Scientist: The target is the CbiX/SirB N-terminal domain-containing protein: MRKALLIMAHGSRAEAANEEFKALVDAVAETTREDYAAVLPCFLELARPSLQEALQQLEHQPVDTVYVYPLFFNNGKHVATDIPAQVEEARERHPHLTIELLEYFGTAPGLASLVREHIAGQ

The starting antibody Fv, numbered sequentially along each chain, is: VH: QVQLVQSGAEVKKPGSSVKVSCKASGGNFKKSQIHWVRQAPGQGLEWMGIIYVGNGKTYYNQRFKGRVTITADESTSTAYMELSSLRSEDTAVYYCARLTIDPELLRMKIVWGQGTLVTVSS VL: DIVMTQTPLSLSVTPGQPASISCRSSQSLLSNDGKSYLHWYLQKPGQSPQLLIYEASNRDSGVPDRFSGSGSGTDFTLKISRVEAEDVGVYYCMQDYKWPLTFGQGTKLEIK

Predicted complex (target, then binder):
Amino acid sequence: MRKALLIMAHGSRAEAANEEFKALVDAVAETTREDYAAVLPCFLELARPSLQEALQQLEHQPVDTVYVYPLFFNNGKHVATDIPAQVEEARERHPHLTIELLEYFGTAPGLASLVREHIAGQ
Amino acid sequence: QVQLVQSGAEVKKPGSSVKVSCKASGGNFKKSQIHWVRQAPGQGLEWMGIIYVGNGKTYYNQRFKGRVTITADESTSTAYMELSSLRSEDTAVYYCARLTIDPELLRMKIVWGQGTLVTVSS
Amino acid sequence: DIVMTQTPLSLSVTPGQPASISCRSSQSLLSNDGKSYLHWYLQKPGQSPQLLIYEASNRDSGVPDRFSGSGSGTDFTLKISRVEAEDVGVYYCMQDYKWPLTFGQGTKLEIK
């Protein structure tokens, strides 16, 4: 069984912001290489790759299961509605994959501690 | 340069089966989707099914009701389509097509085989 | 199944004149990612199909810029700004938004 991780951001018209996000995804990939055959960025809108484009890249890999992780802070409309709709559409279009939507970043245990530690170190 | 070379024309009797081969050269066969499409004389194109070579999964047009089997052999870079319980209506040119996505450009690339005429007559 | 309907089914064009082919789908091909999963193919006489336009409006590599695609959702158009002799063949729209993949009936383009 082979699995892939897609880390999703909103996307930005500012290319530098998108590049910053891609660098974060690369850093996550470095620390999770034993767990995932691939770790790729994707964007809800405004930037490439989209979820569908990232999934198309994975179709050429021996991957059965794909996890979609929203790197979002709040349970707003995107997290509550738009991302689940894109994931359901992806399930319909990619029946050869098992696609699982993970809880968004803002629910991570220890997030408040991370924020405090980062502030303290400045 | 990617090329797809299909097996030669076949004449078959009703009730028999045909297995058409599609050999790929160039590129990475494991990173391929191989589609099969047929075209009856003087008629349009009809999609039959797909194999994702990377994970071996297949998906078929329900019009064929289990008469189609698509397989791939990675050691020979060859895909196969077998159509069973042949009828005169199955007389057609059968095409394979290899689809890949360029990961840097996120651009679709497709290559078609030359077609294989299968004639079903008593 | 999504039904793809092309008009016209046959087109006879004087060299150098424009041509336009319509494709309508029975369901929207517009994804939540903002793309329409509609593609155009040309099958020249005696040849395999070849891709012209992908995702409604993107030309495939090597396709002349006299070919353009437009539309979204259910209504799509392929235009040839100046028809040349080499453009003769049958044009198909195809959708890969939902299974099974389906093609239009084809539009035969001929030179007058």

Colleague: Nothing here is measured; all structures and binding outcomes are computed.

Scientist: The first design has I to W at position 101 and L to F at position 106, both in heavy CDR3. Does that raise binding?

Colleague: It does, in the prediction, and this becomes the current lead. Heavy W101 lies against target helix residues Q56 and Q57, where isoleucine met Q56 and H60. Heavy F106 keeps leucine's contacts with target R48 and P49 but trades Q57 for E53. Larger rings may cover this surface better, though neither edit can be credited alone.

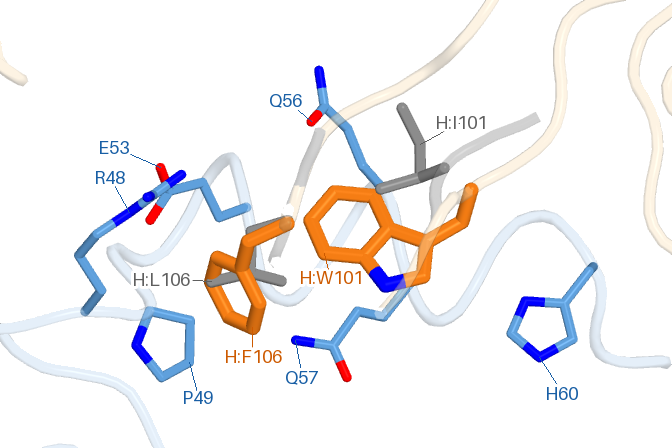
Heavy I to W at position 101 and L to F at position 106, old side chains gray and new orange, with target R48, P49, E53, Q56, Q57 and H60 in blue. Here and below, any dashes link polar atoms that lie close in one sampled model; the discussion ignores those that don't recur across predictions.

Scientist: Is the design with Q to N at position 33, in heavy CDR1, a stronger binder than the current lead?

Colleague: Yes, it is predicted to be stronger, and the edit stays. Both amides hydrogen-bond to target E59, so the contacts don't explain the gain. Perhaps the shorter side chain fits more easily.

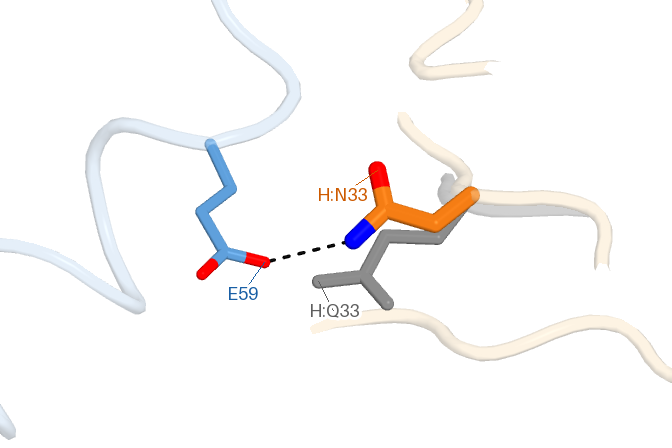
Heavy Q to N at position 33, with target E59.

Scientist: With heavy K to N at position 31, in CDR1, and heavy F to G at position 106, does the antibody bind more tightly?

Colleague: No, predicted binding is essentially unchanged, so the current lead stands. Heavy N31 rests against target H60 as lysine did. Glycine gives up the contacts with target P49 and E53 and only grazes R48. A new salt bridge from light D96 to target R93 may compensate.

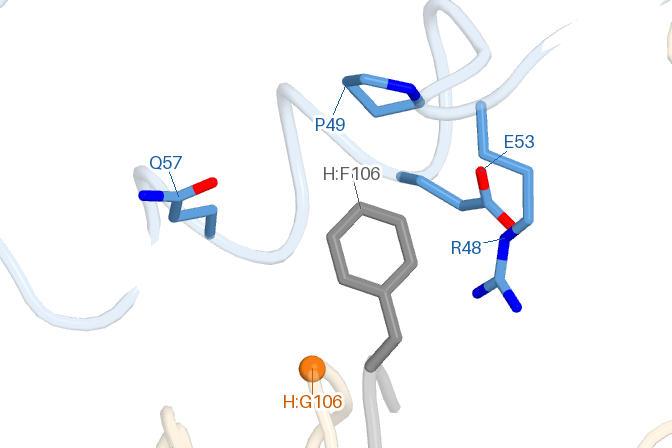
Heavy F to G at position 106, with target R48, P49, E53 and Q57.

Scientist: Does heavy K to T at position 57, in CDR2, plus heavy F to H at position 106 give a tighter grip?

Colleague: No, the modelled grip is far weaker, and both are dropped. In the current lead, heavy K57 leans on target H96, and heavy F106 on target R48, P49 and E53. This design cannot be placed reliably on the target, so contacts can't tell us which edit is responsible.

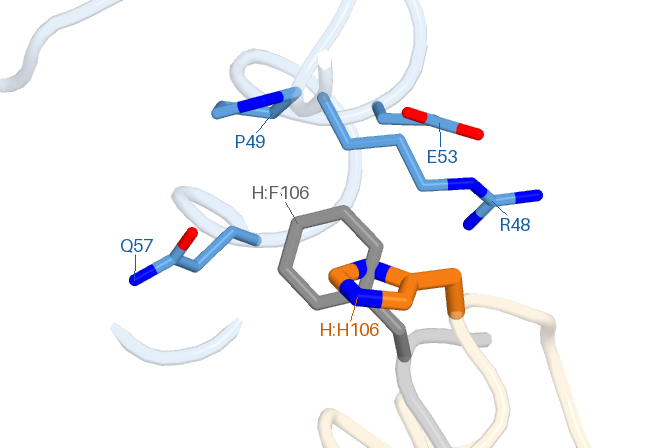
Heavy F to H at position 106, with target R48, P49, E53 and Q57.

Scientist: Do heavy W to Y at position 101 and light S to D at position 31, in CDR1, improve recognition?

Colleague: No, predicted recognition worsens greatly, and neither is kept. There is no dependable model of the new complex. Heavy W101 covered target Q56, Q57 and H60, while light S31 hydrogen-bonded to target E89. Aspartate might repel that glutamate, and tyrosine might cover less, but the effects can't be separated.

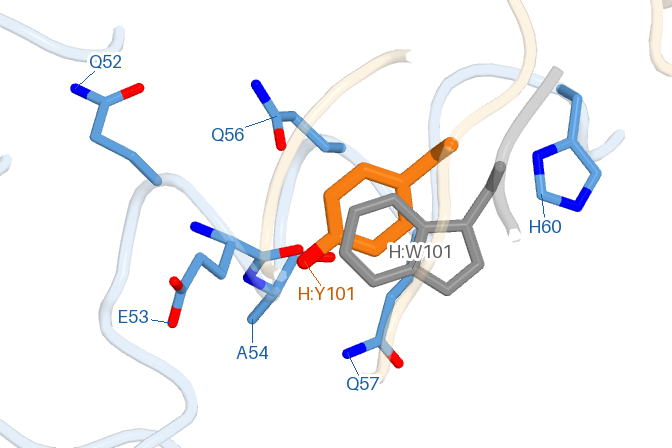
Heavy W to Y at position 101, overlaid on the earlier design's pose, with target Q52, E53, A54, Q56, Q57 and H60.

Scientist: Tell me plainly whether Y to R at position 52 in heavy CDR2, with Y to N at position 37 in light CDR1, helps or harms.

Colleague: It harms predicted binding badly, so both tyrosines stay. They lay against target H96 and R93, respectively. Heavy R52 adds a salt bridge to target E59 and hydrogen bonds to the nearby backbone, but heavy N33 loses its bond to E59. Light N37 replaces packing on target R93 with a hydrogen bond. The new polar contacts may not repay the cost of shedding water and losing the rings.

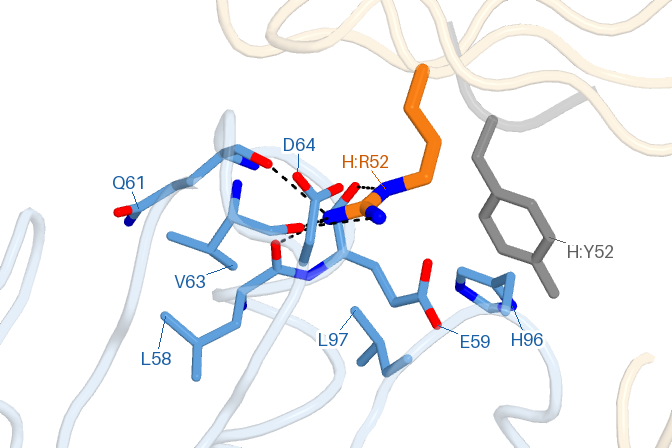
Heavy Y to R at position 52, with target L58, E59, Q61, V63, D64, H96 and L97.

Scientist: Say whether K to N at position 98, in light CDR3, raises binding.

Colleague: It doesn't; it lowers predicted binding, so lysine stays. Light K98 forms a salt bridge with target helix residue E92, whereas the shorter, neutral asparagine finds no lasting partner. Losing that charge pair is the likely cost.

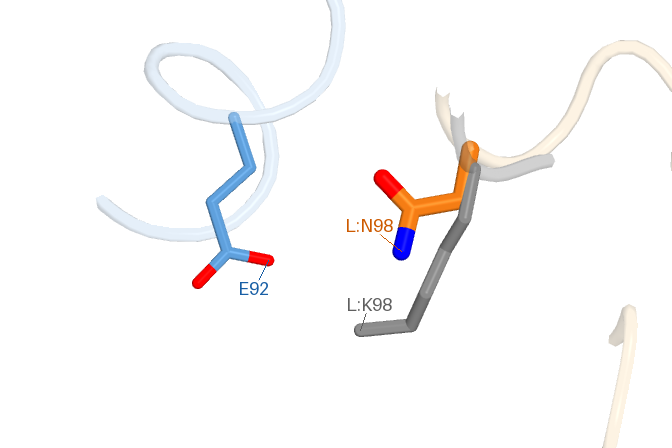
Light K to N at position 98, with target E92.

Scientist: Does N to S at position 32, in light CDR1, make a stronger binder?

Colleague: Yes, stronger as modelled, and it becomes the current lead. Asparagine bonded to the backbone of target A85 and pressed against E89. Serine retains the bond from its own backbone to target E89, adds a side-chain bond to it, and settles against Q86. A small hydroxyl seems to suit this helix face.

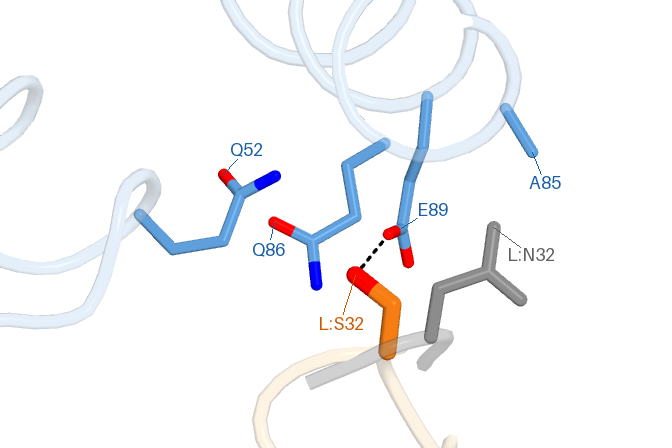
Light N to S at position 32, with target Q52, A85, Q86 and E89.

Scientist: Does the design with heavy K to Q at position 31 bind more tightly than the current lead?

Colleague: No, computed binding is essentially unchanged, and the edit isn't kept. Both residues bond to target H60 through their backbone, which may be why the side chain matters little, although glutamine adds some packing there.

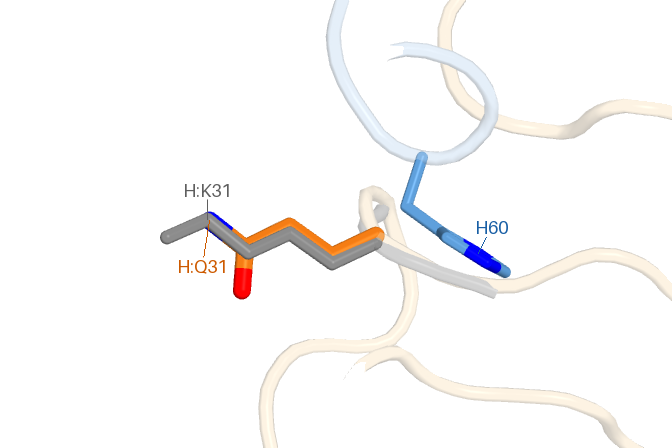
Heavy K to Q at position 31, with target H60.

Scientist: With T to G at position 100 and F to Q at position 106, both in heavy CDR3, is the target held more tightly?

Colleague: No, far less tightly by prediction, so both are discarded. Heavy T100 only brushed target H60, while heavy F106 covered target R48, P49 and E53. Neither replacement holds a contact. Since glycine at heavy 106 was tolerated earlier, losing the ring is an incomplete explanation; glycine at heavy 100 may also loosen the loop.

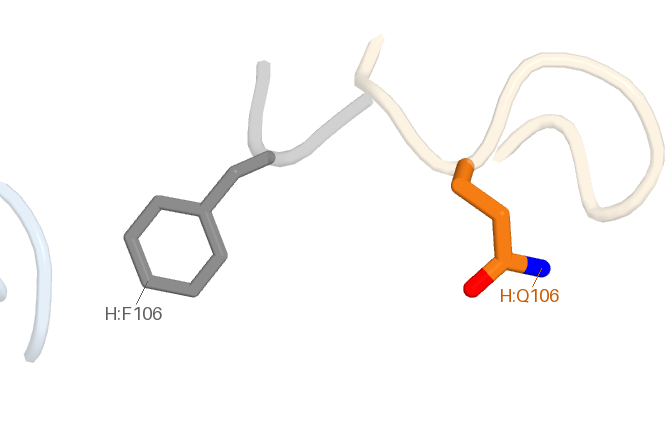
Heavy F to Q at position 106, with the old binder overlaid on the new pose and no target residue near enough to draw.

Scientist: Does heavy N to H at position 33 improve recognition?

Colleague: No, modelled recognition worsens, and the current lead stands. Asparagine bonded to the side chain of target E59; histidine bonds to its backbone and lies against E59 and H60. Heavy Y52 loses its contact with target E59, suggesting that the ring crowds this spot.

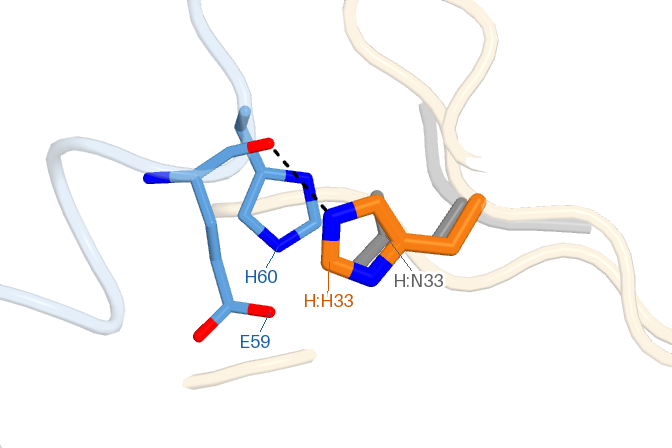
Heavy N to H at position 33, with target E59 and H60.

Scientist: Does heavy N to I at position 33, with heavy G to F at position 54 in CDR2, help or harm?

Colleague: It harms predicted binding, so neither goes forward. Isoleucine touches target E59 but loses the hydrogen bond. Phenylalanine sits against target P62, which glycine scarcely reached, while heavy N55 loses its bonds to the backbone of target V63 and H96. The added packing apparently doesn't cover those losses.

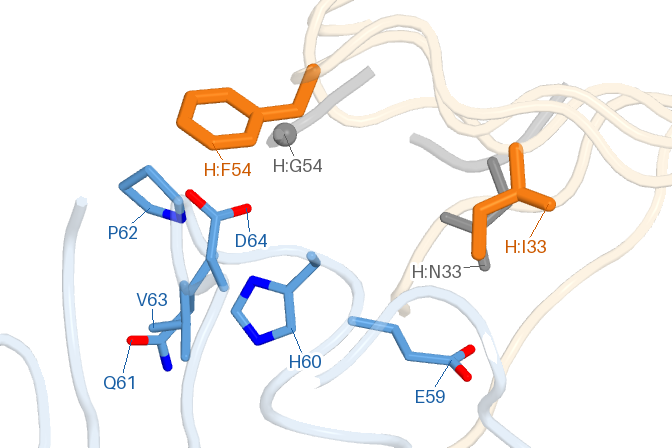
Heavy N to I at position 33 and G to F at position 54, with target E59, H60, Q61, P62, V63 and D64.

Scientist: Say whether light S to E at position 32, with light W to Y at position 99 in CDR3, raises binding.

Colleague: It doesn't; computed binding falls sharply, and both are dropped. Glutamate loses serine's side-chain bond to target E89 and puts a negative charge beside it. Tyrosine still meets target P95 but lacks tryptophan's bond to the backbone of target R93. Either could contribute.

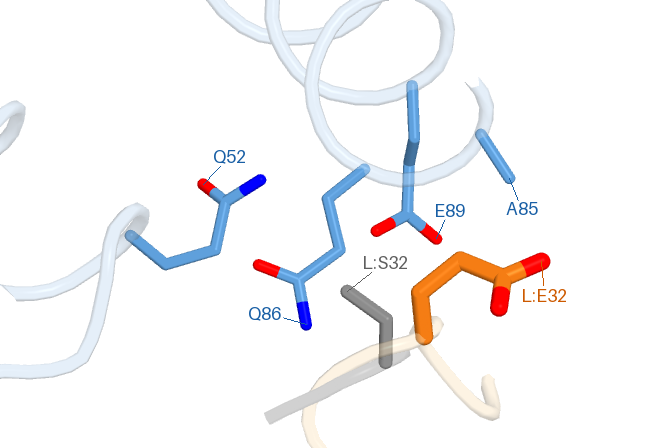
Light S to E at position 32, with target Q52, A85, Q86 and E89.

Scientist: Is the design with Y to E at position 97, in light CDR3, a stronger binder?

Colleague: No, it is predicted to be much weaker, so tyrosine stays. Its ring lay across target E89 and R93, and its hydroxyl bonded to E89. Glutamate gains a salt bridge with target R93, but lost packing and repulsion from E89 probably outweigh that.

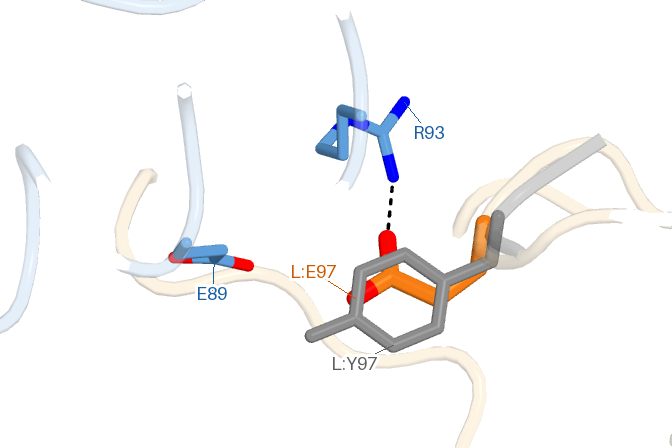
Light Y to E at position 97, with target E89 and R93.

Scientist: With heavy K to N at position 31 and heavy P to T at position 103, in CDR3, is binding tighter?

Colleague: No, expected binding is about the same, and neither is adopted. Heavy N31 preserves the backbone bond to target H60 and adds some packing. Neither proline nor threonine at heavy 103 engages the target consistently.

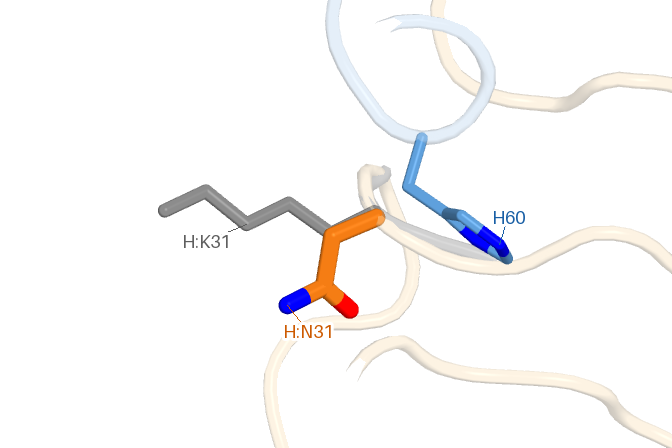
Heavy K to N at position 31, with target H60.

Scientist: Does the design with heavy N to S at position 33 and heavy M to T at position 108, in CDR3, bind more tightly?

Colleague: Yes, more tightly in the prediction, and both are kept. Heavy S33 hydrogen-bonds to target H60 instead of E59. Threonine only skims target Q56 and H60, where methionine packed. Meanwhile, heavy K30, K31 and S32 gain contacts with target P62, Q61 and H60, respectively. Smaller side chains may let CDR1 settle along this loop, though neither edit is isolated.

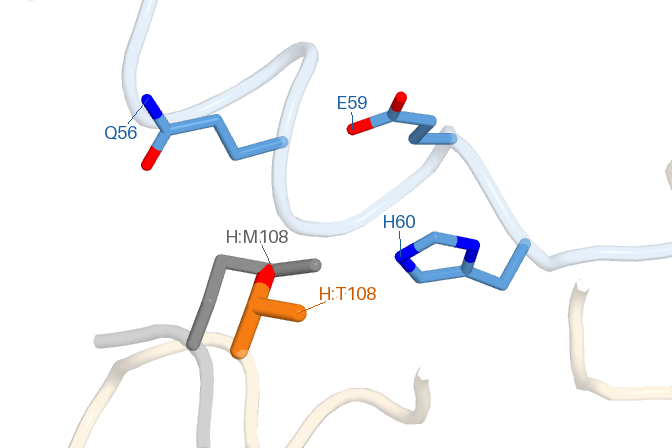
Heavy M to T at position 108, with target Q56, E59 and H60.

Scientist: Which design is best overall?

Colleague: That one, with predicted binding far better than the start. It carries heavy S33, W101, F106 and T108, plus light S32: VH: QVQLVQSGAEVKKPGSSVKVSCKASGGNFKKSSIHWVRQAPGQGLEWMGIIYVGNGKTYYNQRFKGRVTITADESTSTAYMELSSLRSEDTAVYYCARLTWDPELFRTKIVWGQGTLVTVSS VL: DIVMTQTPLSLSVTPGQPASISCRSSQSLLSSDGKSYLHWYLQKPGQSPQLLIYEASNRDSGVPDRFSGSGSGTDFTLKISRVEAEDVGVYYCMQDYKWPLTFGQGTKLEIK

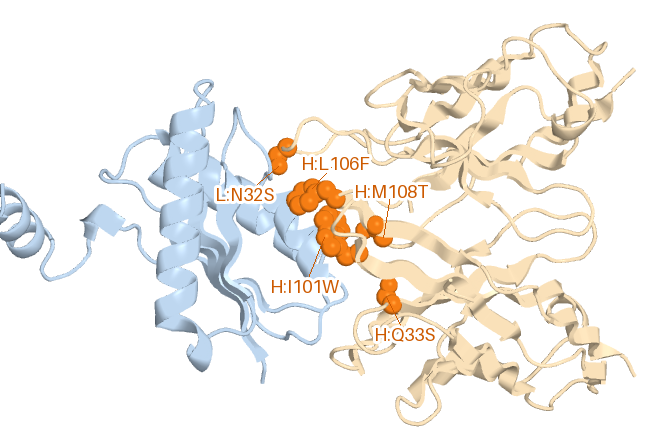
The final complex, target pale blue and binder pale orange, with side chains that differ from the start as orange spheres.

Scientist: What does this target want from a binder?

Colleague: Around target E89, R93 and P95, the predictions favor small hydroxyls at light 31 and 32 and aromatics at light 37, 97 and 99. Single edits support light S32 and Y97 most directly. Lysine is also preferred to asparagine at light 98, although its salt bridge is not evident in the final complex.

Near target E59 and H60, they favor a small polar residue at heavy 33, with heavy Y52 and N55 reaching target H96. Heavy W101 against target Q56 and Q57 and heavy F106 against target P49 are favored as a pair, though the latter ring seems dispensable in one combination. Heavy 31 and 103 tolerate the edits tried.

The predictions argue against acidic side chains near target E89, bulk at heavy 33, and trading well-seated tyrosines for polar or charged residues, even when a new salt bridge appears.